# Minibinder mutations against a DUF222 domain-containing protein

The target is a DUF222 domain-containing protein from Mycobacteriaceae, shown here as a sequence that may be one domain of it.

Target: MFGKSQLHDYFKPSDRAEPRALLVSIGVSARAENQATARRLAAIAELFELRRRERGERADWAVDTWAAVGAEVSAALRISLAKAGSYLNYGLAMRRLPGHPRRIHRRRQRDFQG

Starting binder, 74 residues: HLLLSLSEEELGEDEEDKREFLSATKKNVDEMKEDVKRAAKKQGKSKKAVKKKLDKAEKIGKDREKDIYEEFSQ

Every structure and outcome described here is computed, a prediction model's view of the interface and not a laboratory measurement.

Mutant 1. K27F and F72Y are made in the starting binder. K27, on helix 2, lies against target R96; F72, on helix 3, has no steady contact with the target. Together the two mutations are predicted to be damaging, so the starting binder remains the running best. F27 still rests against R96, and Y72 still finds no steady partner. The binder shifts in its site: D14 loses a salt bridge with target R106 and A24 loses R96, while R64 gains target W66. These changes don't settle why the mutant does worse.

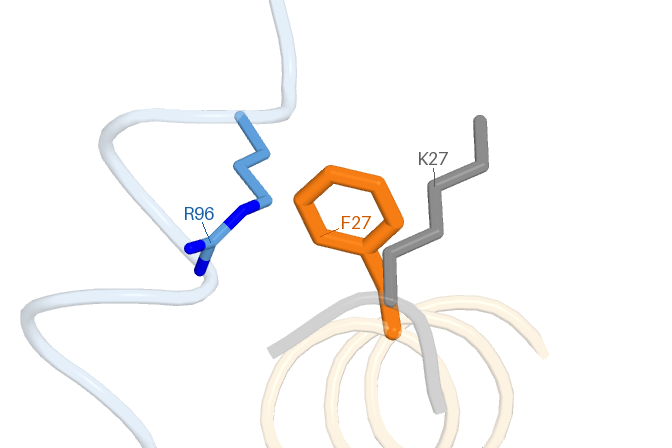
K27F beside target R96, with the old side chain in gray, the new one in orange and the target residue in blue. The close-ups each come from a single predicted structure, whose polar contacts are dashed; the text goes by what most predictions agree on, which may be fewer bonds.

Mutant 2. The starting binder now takes N28S, M32V and Q43E, all on helix 2. N28 hydrogen-bonds to target N89 and R96, M32 sits among target A62, V63 and W66, and Q43 touches target A59. The combination is predicted to destabilize the complex strongly, and the running best is unchanged. The model no longer settles on a placement for the binder, so no new contacts can be read. Serine and valine are smaller than the residues they replace and may fill their sites poorly, though the three mutations can't be separated here.

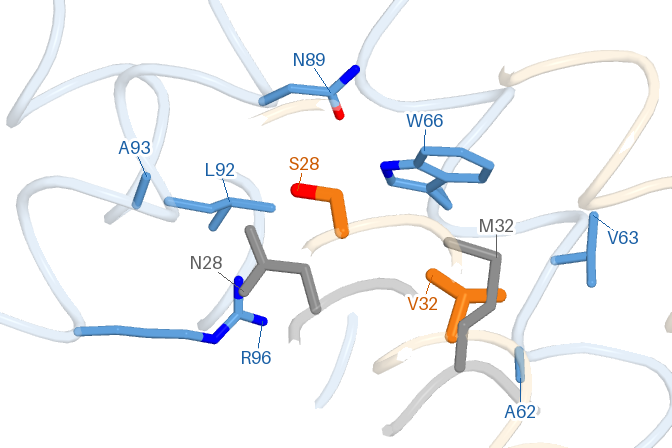
N28S and M32V, with target residues A62, V63, W66, N89, L92, A93 and R96.

Mutant 3. E20F is paired with F72Y, again in the starting binder. E20, on helix 2, lies against target L97 and hydrogen-bonds to target H100; F72 has no steady contact. Predicted affinity rises by a large margin, and both mutations are carried forward in a new running best. F20 now packs against target A93 and L97, and Y72 comes near target Y90 and R107. The binder shifts, with R64 gaining W66, D14 losing R106, A24 losing R96, and E10 ending up near the like-charged target D111. A likely reason is that an aromatic ring suits nonpolar A93 and L97 better than a charged glutamate does, although F72Y may also contribute.

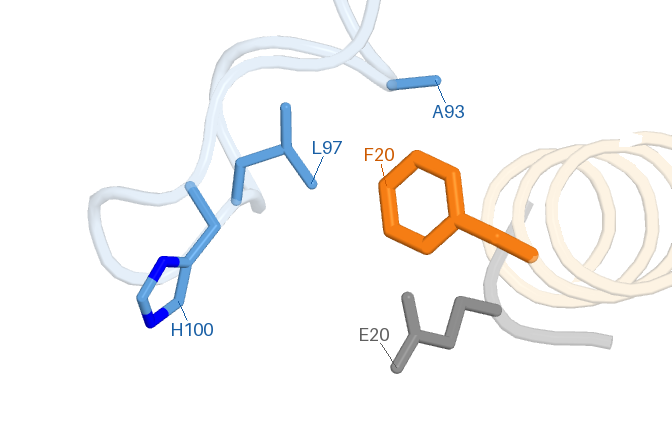
E20F, with target residues A93, L97 and H100.

Mutant 4. D14E and N28Q are added to the running best. D14, in a loop, makes only slight contact with target R107, while N28 hydrogen-bonds to target N89 and R96. The pair is predicted to be strongly damaging and is not kept. The binder's placement becomes uncertain, leaving no contacts to compare. Glutamine has the same amide group as asparagine on a longer side chain, so length may matter at position 28, but D14E could equally be involved.

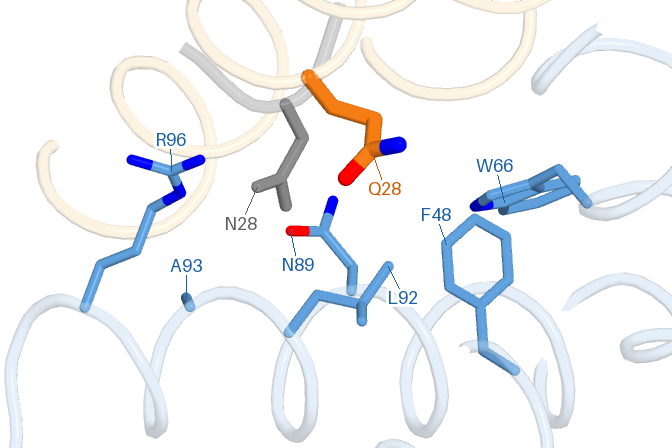
N28Q, with target residues F48, W66, N89, L92, A93 and R96.

Mutant 5. Here R64Y is the only mutation. R64, on helix 3, packs against target W66, G85 and N89. The change is predicted to destabilize the complex strongly, and R64 stays in the running best. Y64 reaches the same three residues, so the loss is not one of direct partners. The binder shifts, F21 gives up target M94, and E10 moves away from D111. One possible reason is that tyrosine lacks arginine's positive charge and flexible length.

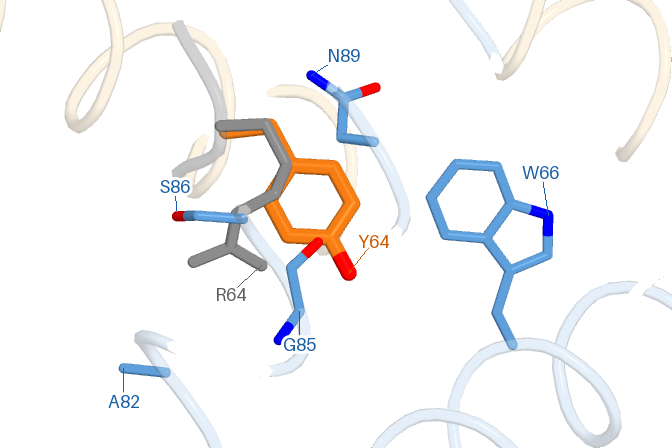
R64Y, with target residues W66, A82, G85, S86 and N89.

Mutant 6. A24G, on helix 2, is combined with I60L, on helix 3. A24 packs against target A93, and I60 against target W66. Predicted affinity falls sharply, and neither mutation is carried forward. The model gives no definite arrangement for the complex. Glycine is smaller than alanine and tends to loosen a helix, which may contribute, but the effect of I60L is not isolated.

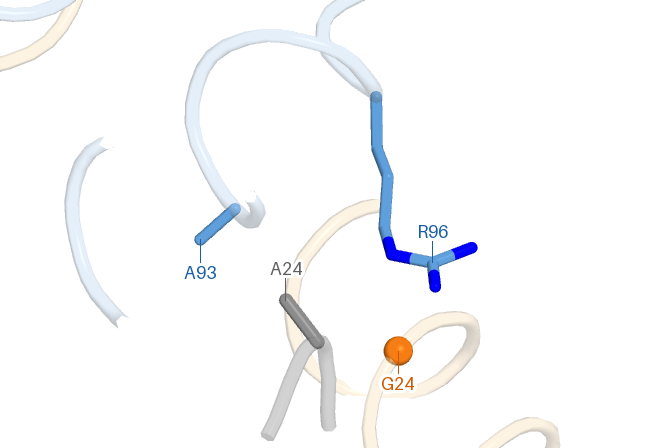
A24G laid onto the earlier design's pose, with target residues A93 and R96.

Mutant 7. The running best receives L11M, D35Y and A57G. L11 lies in a loop without steady target contact. D35, on helix 2, forms a salt bridge with target R52 and packs against target A62, and A57, on helix 3, just meets target V63. This set is predicted to be strongly damaging, and the running best stands. Again the binder loses a well-defined position. Tyrosine can't replace aspartate's negative charge opposite R52, a plausible part of the problem, though any of the three mutations could be responsible.

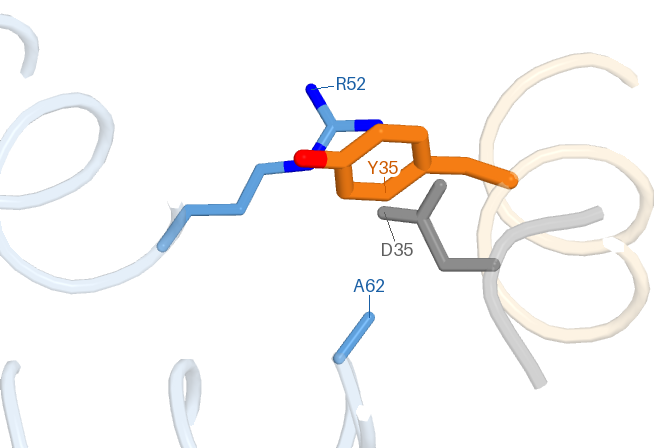
D35Y laid onto the earlier design's pose, with target residues R52 and A62.

Mutant 8. Position 64 is tested again with R64L, alongside Q74N near the binder's end. R64 packs against target W66, G85 and N89; Q74 has no steady contact. The mutant is predicted to be damaging, and both original residues are retained. L64 keeps W66 and N89 but loses G85, and N74 remains without a steady partner. Elsewhere N28 gains W66, K53 gains V63 and D67 hydrogen-bonds to target S86, while F21 loses M94, K27 loses R96 and E10 leaves D111. Leucine is shorter than arginine and uncharged, which may explain part of the loss.

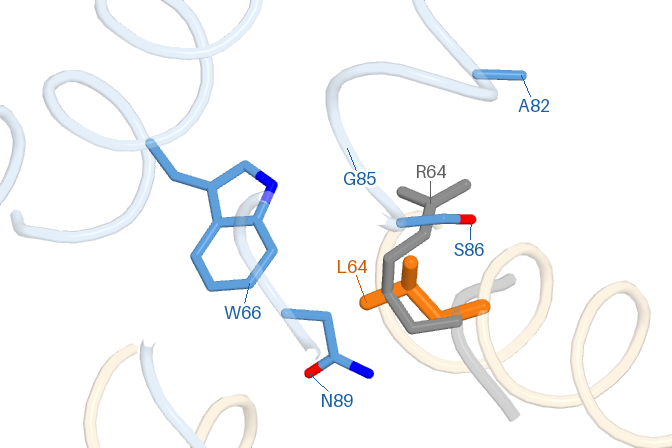
R64L, with target residues W66, A82, G85, S86 and N89.

Mutant 9. F20Y and Q74W are introduced together. F20 packs against target A93 and L97, and Q74 has no steady contact. Predicted affinity falls by a large margin, so the running best keeps F20 and Q74. Yet Y20 holds A93 and L97, adds target H100, and its side chain hydrogen-bonds to the backbone of A93. The backbone of W74 also hydrogen-bonds to target R110. F21 loses M94, and E10 leaves D111. The added contacts don't explain the poor result; the cost of placing a polar hydroxyl in a largely nonpolar patch is one possibility.

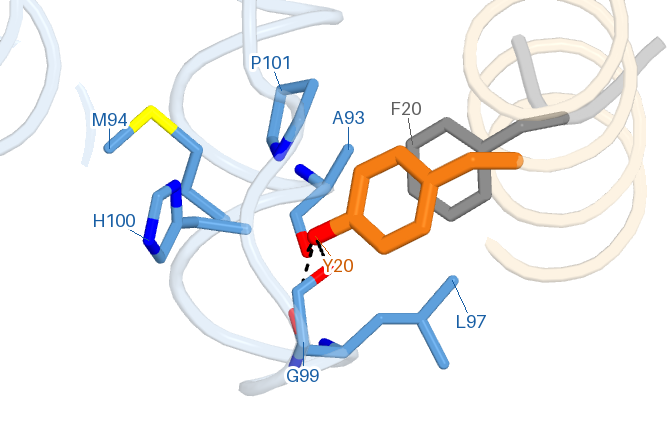
F20Y, with target residues A93, M94, L97, G99, H100 and P101.

Mutant 10. M32L is made alone. M32 packs against target A62, V63 and W66. The mutation is predicted to be advantageous, and L32 enters the running best. L32 meets the same three residues. Around it, the side chain of N28 gains a hydrogen bond to the backbone of target N89, K53 gains V63, and E10 no longer sits near D111. Leucine is also nonpolar and of similar size, but its branched shape may suit this pocket a little better.

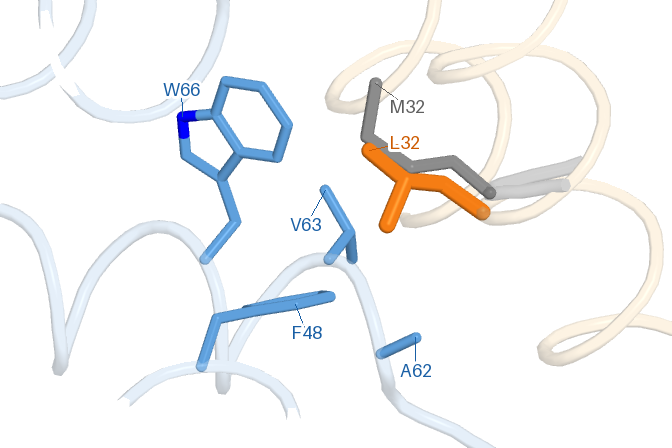
M32L, with target residues F48, A62, V63 and W66.

Mutant 11. A24G returns, this time with A49E on helix 3. A24 packs against target A93, and A49 lies at the edge of target W61. The pair is predicted to destabilize the complex strongly, and both alanines remain. No dependable placement emerges for the binder. Glycine's looser helix is a possible cause, as is the new negative charge beside aromatic W61; the trial can't tell them apart.

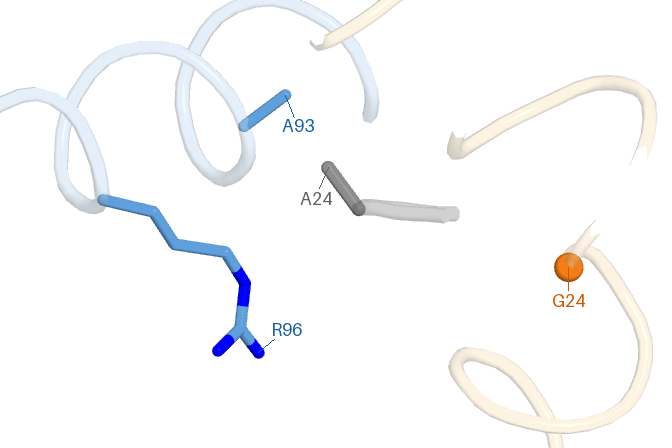
A24G laid onto the earlier design's pose, with target residues A93 and R96.

Mutant 12. E13A, F20Y and A39S are combined. E13, in a loop, forms a salt bridge with target R106; F20 packs against target L97; A39 lies against target D60. The result is predicted to be damaging, and none of the three is kept. A13 only skims target R102. Y20 packs against L97 and P101, and its side chain hydrogen-bonds to the backbone of A93, while S39 moves to W61. With the binder shifted, E71 gains a hydrogen bond to target Y90 but N28 loses its one to R96. Alanine can't replace E13's charge opposite R106, which may account for some of the loss.

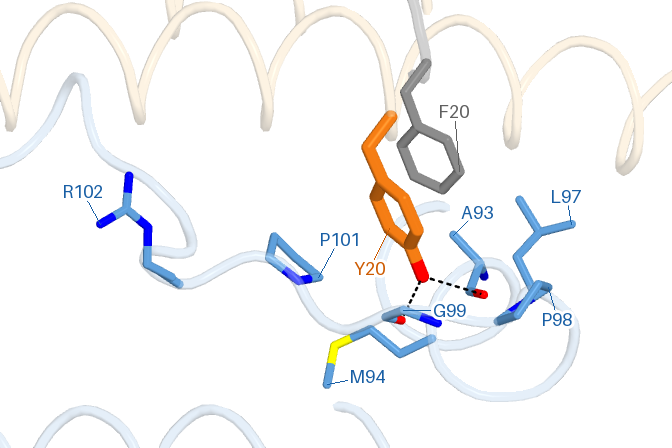
F20Y, with target residues A93, M94, L97, P98, G99, P101 and R102.

Mutant 13. L32M, K45V and R64Q are applied to the running best. L32 packs against target A62, V63 and W66; K45, in a loop, against target W61; and R64 against target W66, G85 and N89. Together they are predicted to be strongly damaging, so L32, K45 and R64 all stay. M32 keeps its three partners, V45 loses W61, and Q64 loses G85 while holding W66 and N89. D14 gains a salt bridge with target R107 and D67 a hydrogen bond to S86, but N28 loses its bond to the backbone of N89. The shorter side chains at 45 and 64 may reach too little of the target, although the shares are unknown.

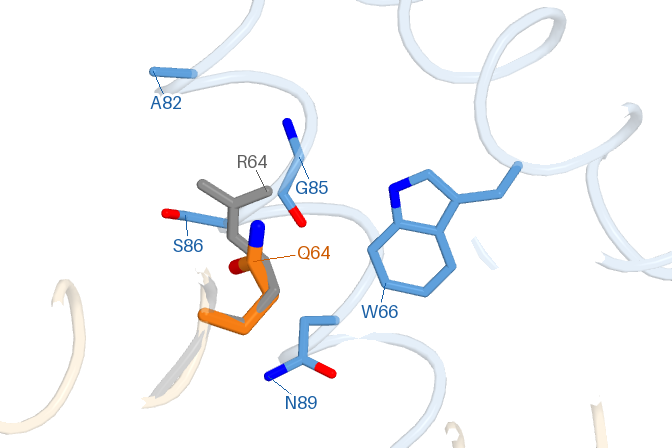
R64Q, with target residues W66, A82, G85, S86 and N89.

Mutant 14. A24G is paired with S73P, near the end of helix 3. A24 packs against target A93; S73 has no steady contact. Predicted affinity drops sharply, and the running best is unchanged. The complex has no clear predicted arrangement. Both glycine and proline tend to disturb helices, so either mutation could be at fault.

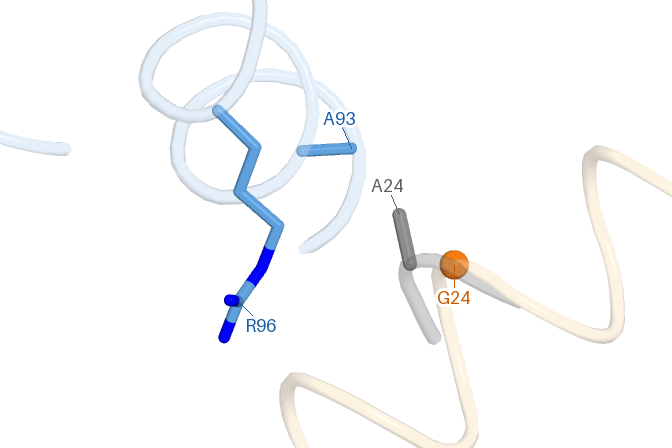
A24G laid onto the earlier design's pose, with target residues A93 and R96.

Mutant 15. L32V stands alone. L32 packs against target A62, V63 and W66. The mutation is predicted to destabilize the complex strongly, and L32 is retained. The model can't place the binder reliably. Since nothing else changes, the loss belongs to this mutation: valine is nonpolar too, but shorter, and probably fills the space beside W66 less well.

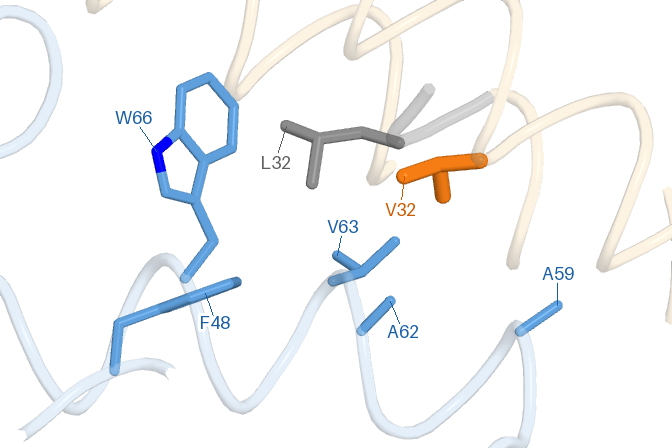
L32V, with target residues F48, A59, A62, V63 and W66.

Mutant 16. K27L, E31D and E71D are made together. K27 packs against target R96, E31 forms a salt bridge with that same arginine, and E71, on helix 3, lies at the margin of target Y90. The set is predicted to be advantageous, and all three mutations join the running best. L27 still packs against R96, and its backbone hydrogen-bonds to it. D31 keeps the salt bridge, and D71 now hydrogen-bonds to Y90. The binder shifts, bringing R38 near the like-charged target R52. The new polar contact at Y90 may help, but no single mutation can be credited.

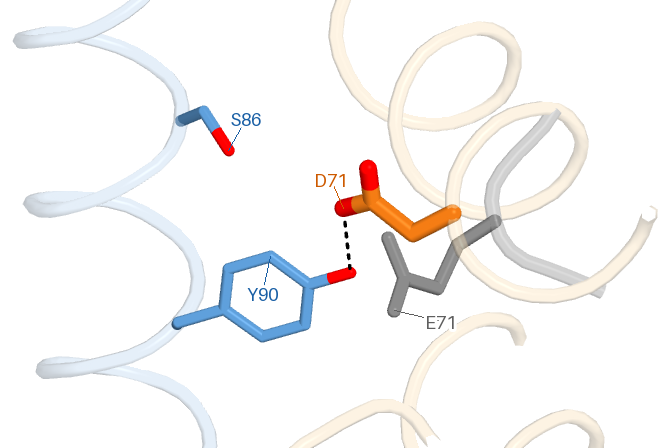
E71D, with target residues S86 and Y90.

Mutant 17. The running best takes F21Y, V36I and K53M. F21 packs against target Y90, A93, M94 and I104; V36 against target W61; and K53 against target W61, V63 and D64, with a salt bridge to D64. The combination is predicted to be damaging and is set aside. Y21 keeps Y90 and A93, and its side chain hydrogen-bonds to the backbone of R102, but M94 and I104 are lost. I36 moves to V63, and M53 to A59 and D60. In the shifted binder A39 and Q43 gain A59, while D35 loses A62 and K45 loses W61. Uncharged methionine can't keep the salt bridge to D64, one likely contributor.

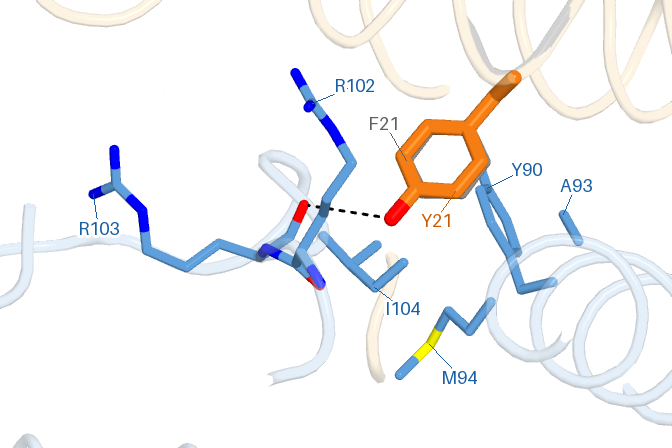
F21Y, with target residues Y90, A93, M94, R102, R103 and I104.

Mutant 18. A24W, D35Y and K53N are combined. A24 packs against target A93. D35 packs against target A62, and its side chain hydrogen-bonds to that residue's backbone. K53 packs against target W61, V63 and D64 and forms a salt bridge with D64. Predicted affinity falls by a large margin, and the running best stays as it is. The binder has no settled position. Tryptophan is far bulkier than alanine and may not fit against A93, but the two lost charges could matter as much.

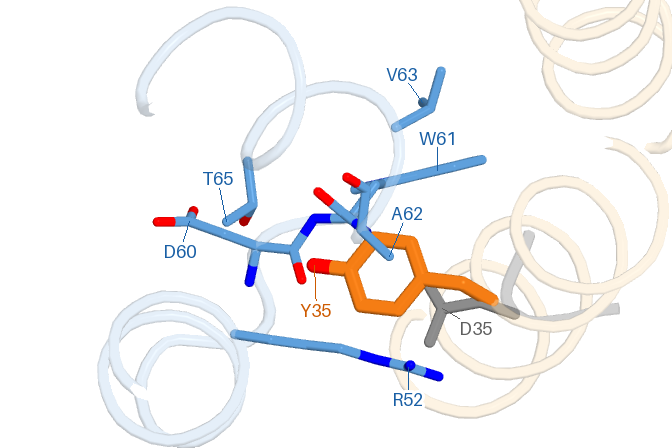
D35Y laid onto the earlier design's pose, with target residues R52, D60, W61, A62, V63 and T65.

The overall best is mutant 16, which differs from the starting binder by E20F, K27L, E31D, M32L, E71D and F72Y. It is predicted to bind far better than the start.

Best binder: HLLLSLSEEELGEDEEDKRFFLSATKLNVDDLKEDVKRAAKKQGKSKKAVKKKLDKAEKIGKDREKDIYEDYSQ

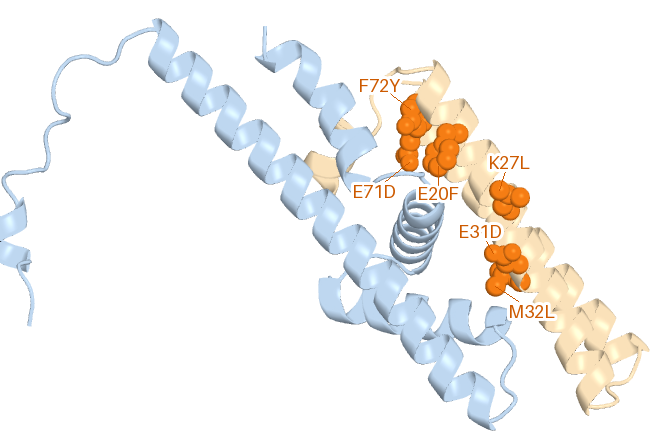
The whole final complex, with the target in pale blue, the binder in pale orange and the side chains that differ from the start as orange spheres.

What this target wants, as far as the predictions go, is a helix 2 with a nonpolar face flanked by well-placed polar and charged residues. Position 32 gives the clearest lesson. Beside target A62, V63 and W66, leucine is favored over methionine, and valine alone is strongly disfavored. Position 20, facing A93 and L97, favors phenylalanine over glutamate; tyrosine appears only in poorer mutants, always with other mutations. F21 extends this nonpolar contact to Y90, M94 and I104 and is best left alone on present evidence.

A24 sits close to A93. Glycine and tryptophan both accompany large predicted losses there, so keeping alanine is the cautious choice, though neither was tested alone. The same caution applies to N28, which bonds to N89 and R96: serine and glutamine each appear only in failed combinations.

On helix 3, position 64 favors arginine. Tyrosine alone is strongly disfavored, and leucine and glutamine also appear in poorer mutants, so contact with W66 and N89 is not enough by itself. K53, opposite D64, and D35, beside A62, look worth preserving, with a lysine and an acid respectively, but their replacements were always tested in company.

The target's arginines call for acids. D31 pairs with R96, while D14, E16 and D17 pair with R107 in the best design. At position 27, next to R96, leucine belongs to a successful set and phenylalanine to a poorer one, so being nonpolar is not a sufficient guide. D71 offers a hydrogen bond to Y90, a promising but unisolated gain.

The predictions therefore favor filling the nonpolar patches with leucine and phenylalanine, setting acids opposite arginines, and keeping R64. They advise against shortening residue 32, and against loosening or crowding helix 2 at A24. A longer list of contacts is no guarantee of a better predicted binder, as the tyrosine at position 20 shows.